A helical surface that mixes hydrocarbon with charge poses two problems at once: a binder must cover the nonpolar side chains while leaving their charged neighbors either hydrated or paired. Here the surface belongs to a DUF6455 domain-containing protein from Rhodobacterales, and the binder is a nanobody. All structures and binding effects described are computed estimates, and none has been tested by experiment.

Target sequence: MTLATSAYTAPLGNPALHFELTRLAAANMGVCMSTAMASGALGVKDHADMITRCRSCPFAQACMEALAEGQVPAECGNRSLLYGLAG

Starting nanobody: QVQLVESGGGLVQPGGSLRLSCAASGSSDFIIFSGWYRQAPGKQRELVAHIYYDGEINYADSVKGRFTISRDNAKNTVYLQMNSLKPEDTAVYYCNERYLLLYSKDPGHAEFETSWGQGTQVTVSS

This is the structural model for those sequences.
Amino acid sequence: MTLATSAYTAPLGNPALHFELTRLAAANMGVCMSTAMASGALGVKDHADMITRCRSCPFAQACMEALAEGQVPAECGNRSLLYGLAG
Amino acid sequence: QVQLVESGGGLVQPGGSLRLSCAASGSSDFIIFSGWYRQAPGKQRELVAHIYYDGEINYADSVKGRFTISRDNAKNTVYLQMNSLKPEDTAVYYCNERYLLLYSKDPGHAEFETSWGQGTQVTVSS
């Protein structure tokens, strides 16, 4: 019973970092998130879910390195949604 | 730009202790890590310790158990507590910080910057 709450209480990554990583990944895939939200293509819930998904990702440092080379990592959980928005 | 200023170096006998400080000033982006490196005469600069934004700490094997890195975010200062000093710890000690640049001008690309301090001499001699 010693670890029953750990997954439930696992800390999310730094919000400022992950807002920026999400923005950079979207822009890399040709998506301006503010434009997508204004048009209705990206809803408020989906936007919040994208940020939370990024904050849950254990690969933030590798993601920063991939984005330095103009790549979004294959492991990025937001790839399919962003691909659809770019679409 | 961030300026890093080291202090606390000096001459100490073997077995002694020193505490190095690295004070950061100026505007900054997101700090990925802060750290200490050292360079002895005729040798390459080598990592001593890193402290990452998420609290992860890494030490060089040669200093584990003797040196402790810490960060005081309120003072924007990183410390290296050096205990049980040996002659082989004699070197110039440099602090550095690595940043993720926020709102980079090249959309879709992460940009980084590293700042280095001027160095502070640590001499351990009998």

Numbering runs sequentially along each chain, without an antibody scheme. The target offers nonpolar L17, L24 and M64 among charged E20, R23 and E65. Initially, the binder's CDR1 loop sets F30 against target N14 and L17, and I32 against M64. CDR2 reaches target L17 and Q61, while CDR3 meets target E20, N28 and the stretch from M64 to G70. Each step mutates the parent, the best design up to that point.

The first step is Y52G+F112T. Binder Y52, in CDR2, rests on target Q61, and F112, in CDR3, covers target M64 and A68. The result is a large predicted gain, and this design becomes the parent. Both smaller residues only graze the target, but binder I32 now reaches target E65, while binder Y53 meets target A60 and makes a backbone hydrogen bond to Q61. Removing bulky rings may let their neighbors settle closer.

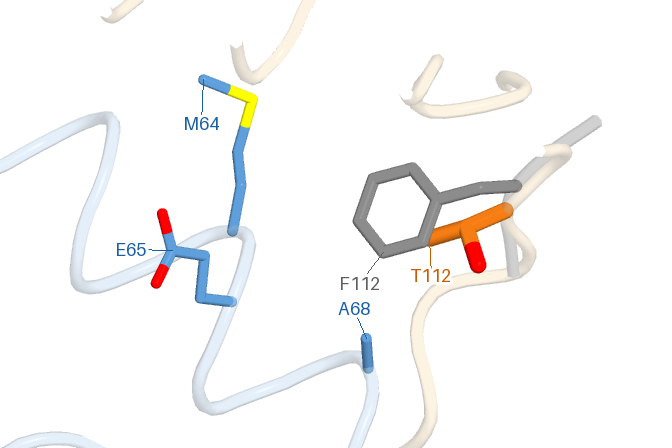
F112T beside target M64, E65 and A68, with the old side chain gray, the new one orange and target residues blue. These views use one predicted model apiece and draw its polar contacts as dashes; the discussion ignores those that don't recur across predictions.

In I32V+G52T+Y103K+A110V, binder I32 starts against target M64 and E65, and G52 near Q61. In CDR3, the backbones of Y103 and A110 hydrogen-bond to target E20 and L67, respectively. The combination is computed to be strongly unfavorable, and no reliable bound arrangement emerges. Branched side chains at binder positions 52 and 110 might crowd the interface, but no single cause can be identified.

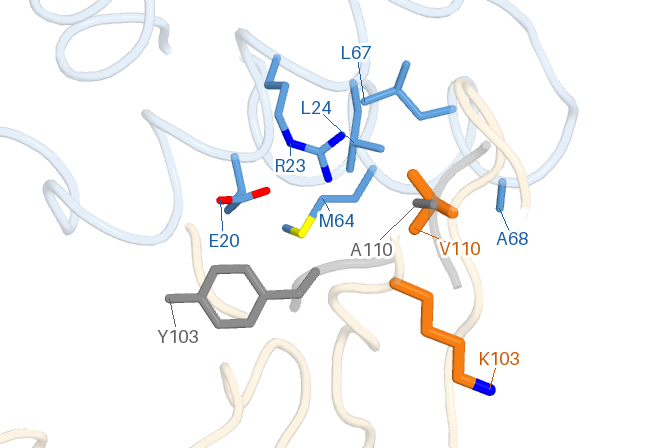
A110V and Y103K with target E20, R23, L67 and A68.

Next comes E56R+L101V+G108D+E111Y. Binder E56, in CDR2, and E111, in CDR3, have no steady partners; L101 grazes target E20, and the G108 backbone hydrogen-bonds to target N28. The variant is more likely to bind, by the model, and all four mutations are carried forward. In a shifted pose, D108 forms a salt bridge with target R23 and lies against A27. Binder F30 trades target N14 for A16, and binder Y53 gains a hydrogen bond to the target N14 backbone while losing its bond to Q61. The new charge pair is a plausible contributor, though it is not tested alone.

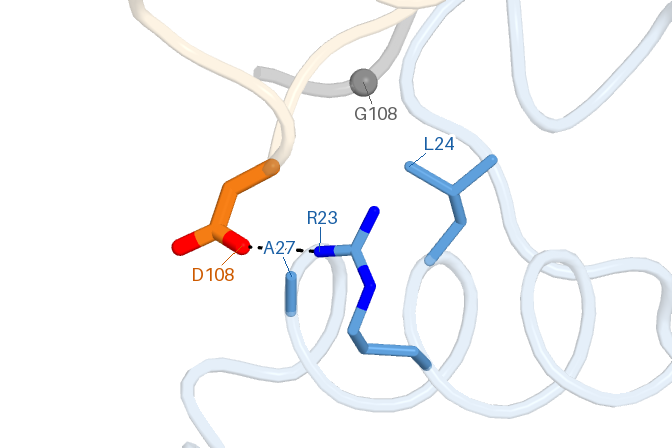
G108D in superposed binders, beside target R23, L24 and A27.

The step I32V+Y53F+Y59N+R98V involves all three loops. Binder I32 touches target Q61, M64 and E65; Y53 hydrogen-bonds to target N14 and H18; R98, in CDR3, pairs with target E65; and Y59 has no lasting contact. A large predicted loss follows, with no dependable pose. Phenylalanine lacks tyrosine's hydroxyl and valine lacks arginine's charge, so lost polar interactions are a likely explanation.

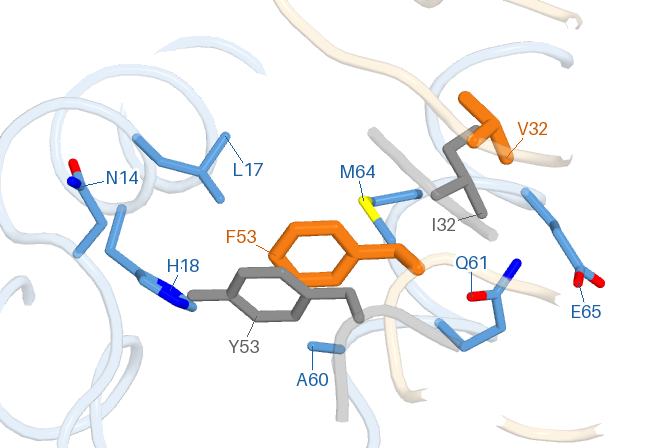
Y53F and I32V among target N14, H18, Q61, M64 and E65.

With R98L+T112V, the mutations fall on the binder's salt bridge to target E65 and on a threonine that skims target E65 and A68. By the model, this design is much less likely to bind, and its placement is uncertain. Leucine offers hydrocarbon surface but cannot compensate a carboxylate, which may leave target E65 poorly accommodated.

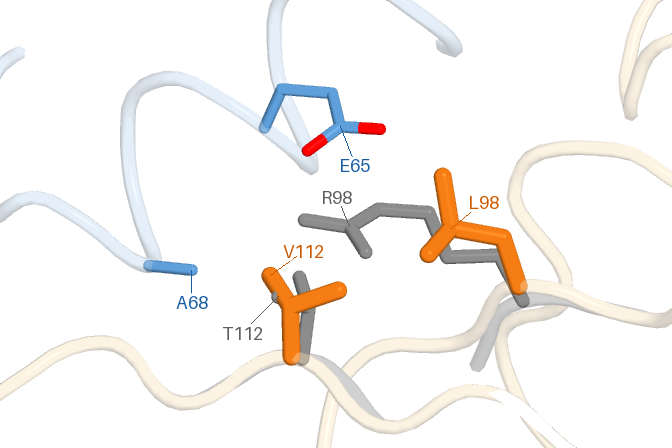
R98L and T112V overlaid on the parent's pose, near target E65 and A68.

D54R+L102M changes a CDR2 aspartate that brushes target P58 and Q61, and a CDR3 leucine lying against target E20 and L24. The pair is computed to be highly unfavorable. Binder R54 hydrogen-bonds to the backbones of target P11 and R55 and touches G13, while M102 keeps target L24 but loses E20. The new bonds may not repay the cost of desolvating and ordering an arginine, and the lost packing may also matter.

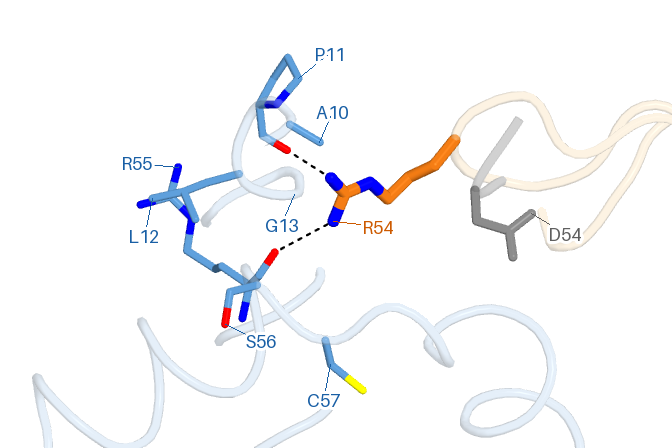
D54R with target P11, G13 and R55.

In Y59I+L100M, the CDR2 tyrosine has no steady partner, and the CDR3 leucine contacts target M64. Predicted binding is essentially unchanged, so the parent stays. Binder M100 reaches target L21 and L24 as well as M64. Its flexibility may offset that wider coverage, a reminder that additional contacts need not improve a design.

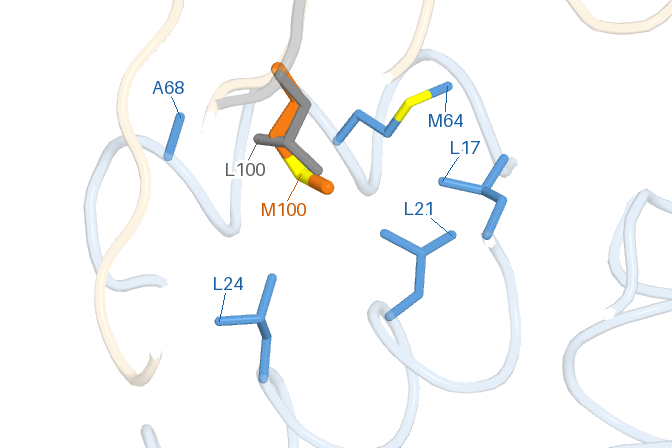
L100M among target L17, L21, L24 and M64.

Y53K+D108Y alters two polar contact points. Binder Y53 nestles among target L17, H18, A60 and M64 while making its hydrogen bonds, and D108 pairs with target R23. The model returns a large loss and cannot place the binder reliably. Lysine probably substitutes poorly for a broad ring, and tyrosine lacks the negative charge that complements the target arginine.

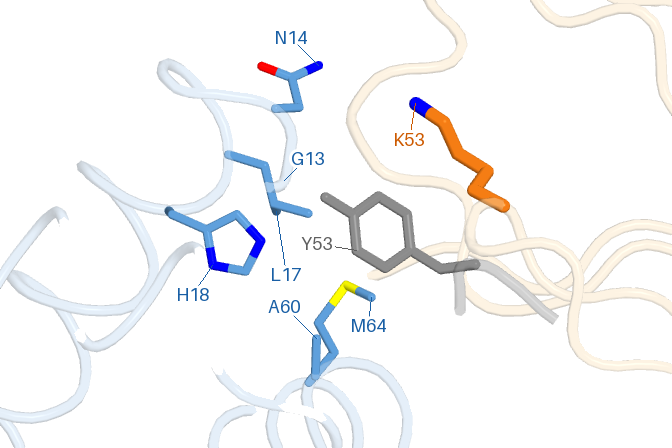
Y53K overlaid on the parent's pose, with target N14, L17, H18, A60 and M64.

For L102I+Y111N, the starting contacts are binder L102 against target E20 and L24, and Y111 at the edge of target A68. The step is computed to be roughly neutral and is not retained. Both replacements preserve those contacts, although binder R98 loses its close packing against target E65. Position 102 appears to accept either branched isomer, and position 111 seems not to require a ring.

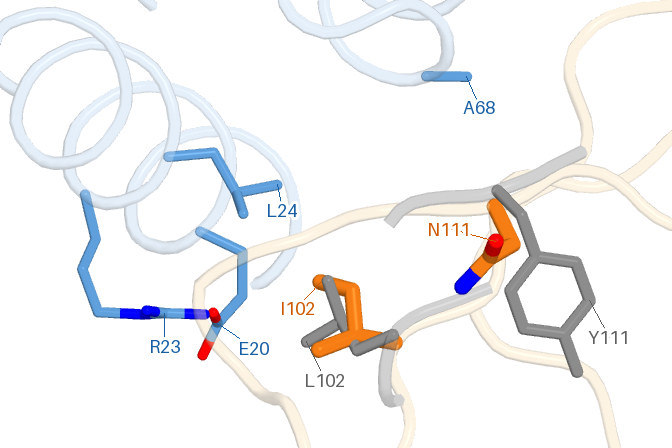
L102I and Y111N beside target E20, L24 and A68.

H109K+E113Y changes two CDR3 residues: H109 lightly touches target L24, and E113 has no persistent contact. This brings a predicted gain, and the variant becomes the parent. Neither new side chain acquires a partner. Elsewhere, binder Y53 recovers its backbone hydrogen bond to target Q61, and binder I32 leaves target E65. The local contacts do not explain the gain, which may reflect loop shape or overall charge.

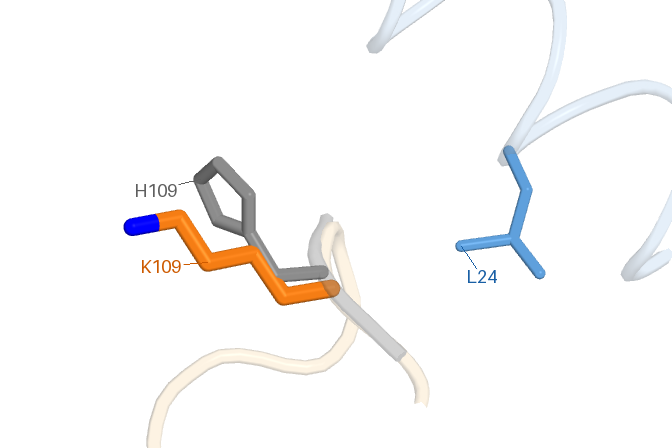
H109K next to target L24.

In F30L+R98S, the binder's phenylalanine initially spans target A16, L17 and E20, and its arginine pairs with target E65. The variant is far less likely to bind, by the model, and has no well-defined pose. Reduced coverage of one helix and a missing charge pair on the other could both contribute.

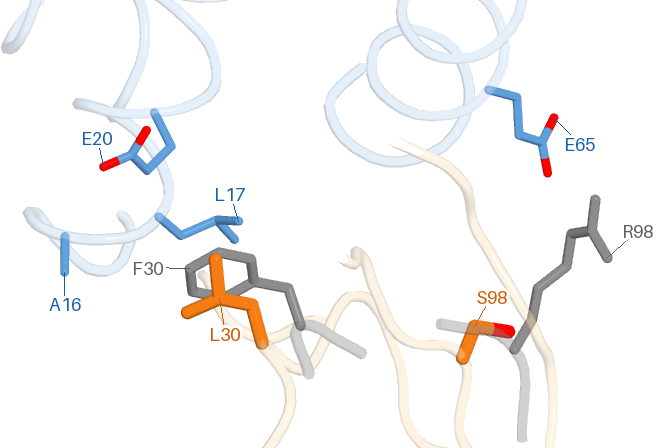
F30L and R98S with target A16, L17, E20 and E65.

Y53R+G55A+R56H+L100Y falls mostly in CDR2. Binder Y53 bridges the target helices, G55 has no steady contact, R56 grazes target P58, and L100 meets target M64. The predicted loss is large. The nanobody adopts a different pose, with R53 on target F19, H56 on target C32, and Y100 against target F19, H47, A48 and I51. This relocation suggests that the new side chains fit the original site poorly.

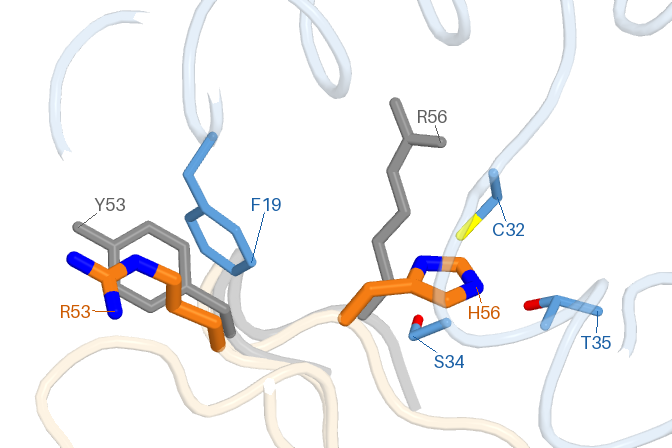
Y53R and R56H with target F19, C32, S34 and T35.

The next step is I32T+F33W+R56Y+D108G. Binder I32 lies against target Q61 and M64, F33 and R56 skim target E65 and P58, respectively, and D108 pairs with target R23. The set is computed to be strongly unfavorable. Binder W33 reaches target Q61, but T32 retains only M64, G108 cannot form the salt bridge, and F30 loses target E20. The larger ring apparently fails to compensate for the missing packing and charge.

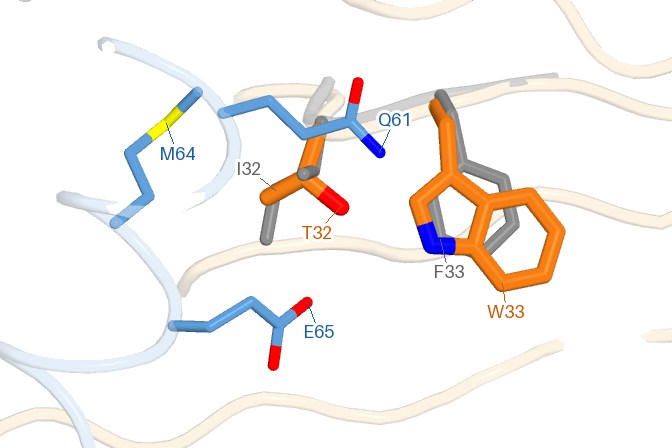
I32T and F33W beside target Q61, M64 and E65.

P107L+Y111K replaces a CDR3 proline whose backbone hydrogen-bonds to target R23, along with the tyrosine bordering target A68. The outcome is a large predicted loss. K111 keeps a glancing contact, but L107 loses the hydrogen bond, and binder F30 withdraws from target A16 and E20. Proline restricts backbone rotation, so it may hold the loop in a shape suited to the target arginine, though the lysine could also be responsible.

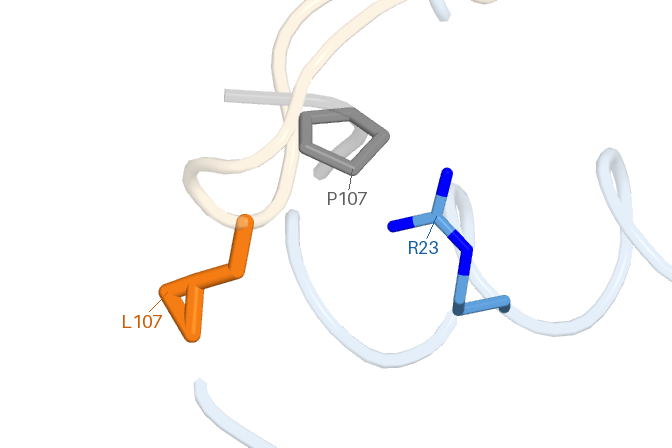
P107L in superposed binders, next to target R23.

In F30L+D108S, the binder residues replaced are the ring covering target A16, L17 and E20 and the carboxylate paired with target R23. Binding becomes much less likely, by the model, and no convincing complex forms. Binder R98 is still present, so it appears insufficient when both the ring and the acidic group are removed.

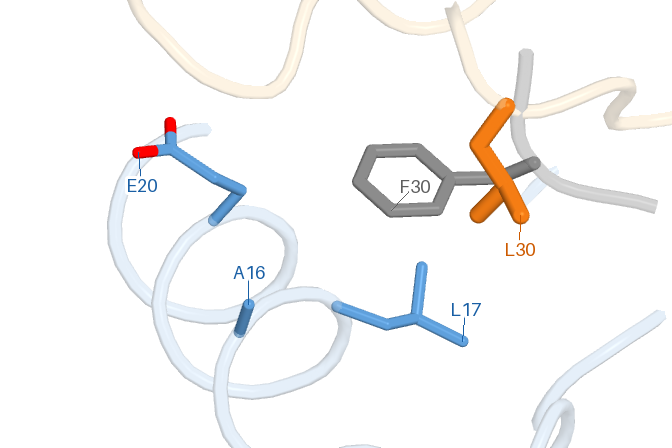
F30L with target A16, L17 and E20.

F30I+D54T+G55N+R98K changes that same ring, the binder aspartate whose backbone now bonds to target Q61, a glycine without steady contacts, and the arginine paired with target E65. The computed effect is markedly unfavorable. Binder K98 preserves the salt bridge and T54 hydrogen-bonds to target Q61, but I30 touches target L17 and M64, abandoning A16 and E20. Binder Y53 also loses its bond to target Q61, and L102 leaves target L24. Keeping the charge evidently does not ensure that the surrounding fit survives.

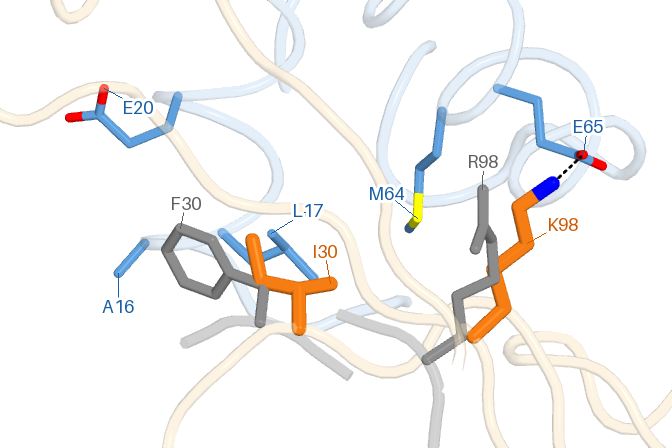
F30I and R98K among target A16, L17, E20, M64 and E65.

R98Y+A110W puts aromatic residues in place of the binder's partner for target E65 and an alanine now resting on target L24. A large loss is predicted, and the bound arrangement is unresolved. Tyrosine cannot supply the salt bridge, and tryptophan may be too large for the space occupied by a methyl group.

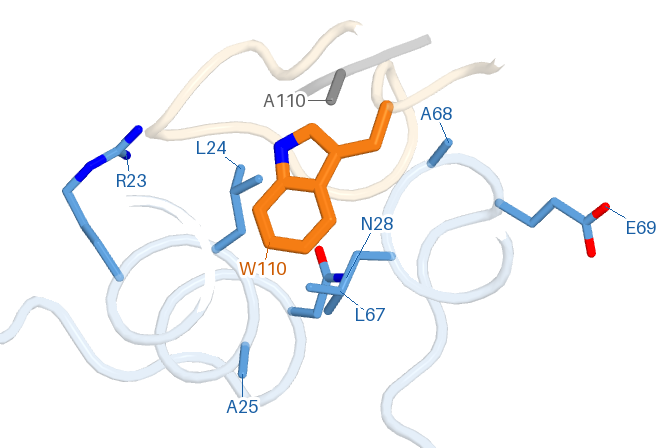
A110W overlaid on the parent's pose, near target L24, N28, L67 and A68.

I32V+R98A shortens the binder isoleucine on target Q61 and M64 and the arginine paired with target E65. This variant is much less likely to bind, by the model, and lacks a trustworthy pose. Loss of the charge pair is again a plausible cause, but every variant containing V32 also fares poorly, so the two effects cannot be separated.

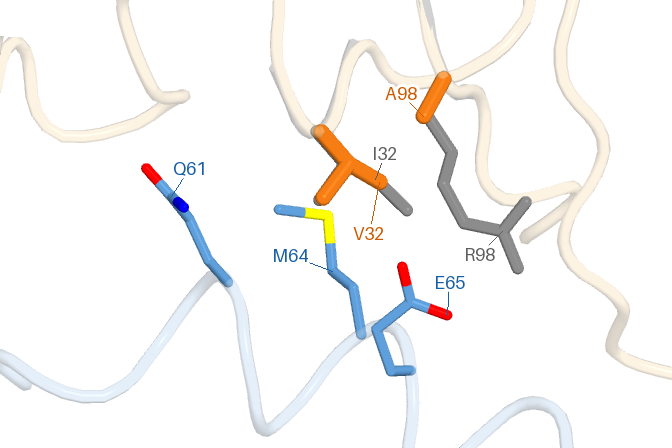
I32V and R98A overlaid on the parent's pose, beside target Q61, M64 and E65.

The best design overall is the parent established by H109K+E113Y. It carries Y52G+E56R+L101V+G108D+H109K+E111Y+F112T+E113Y, shows a large predicted gain over the start, and has a confidently modeled interface.

Final nanobody: QVQLVESGGGLVQPGGSLRLSCAASGSSDFIIFSGWYRQAPGKQRELVAHIGYDGRINYADSVKGRFTISRDNAKNTVYLQMNSLKPEDTAVYYCNERYLVLYSKDPDKAYTYTSWGQGTQVTVSS

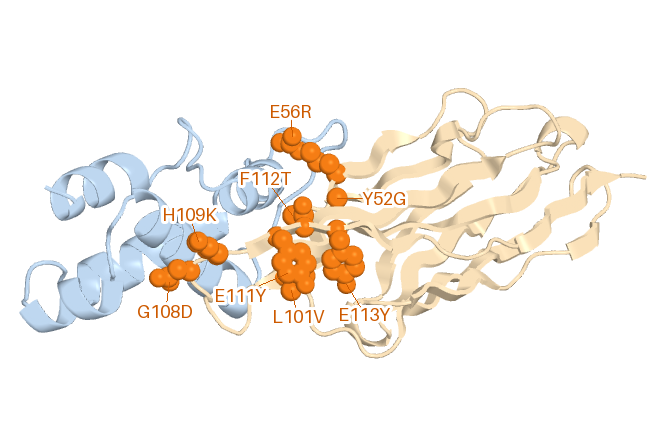
The final complex, with the target pale blue, the binder pale orange and side chains that differ from the start as orange spheres.

For this target, the predictions favor nonpolar coverage of both helices, supported by complementary charges. The binder's aromatic F30 covers target A16, L17 and E20, while Y53 combines ring packing with hydrogen bonds to target N14, H18 and Q61. Aliphatic binder residues I32, L100 and L102 cover target M64 and L24, with methionine tolerated at 100 and isoleucine at 102. The favored charges are positive at binder position 98, opposite target E65, and negative at 108, opposite target R23, which also bonds to the backbone of binder P107.

The models also favor small residues at binder positions 52, 110 and 112. They argue against removing either salt bridge, replacing F30, Y53 or P107, shortening I32, or adding bulk at the expense of existing contacts. Because the mutations come in groups, these preferences are inferences, best supported where several different combinations point the same way.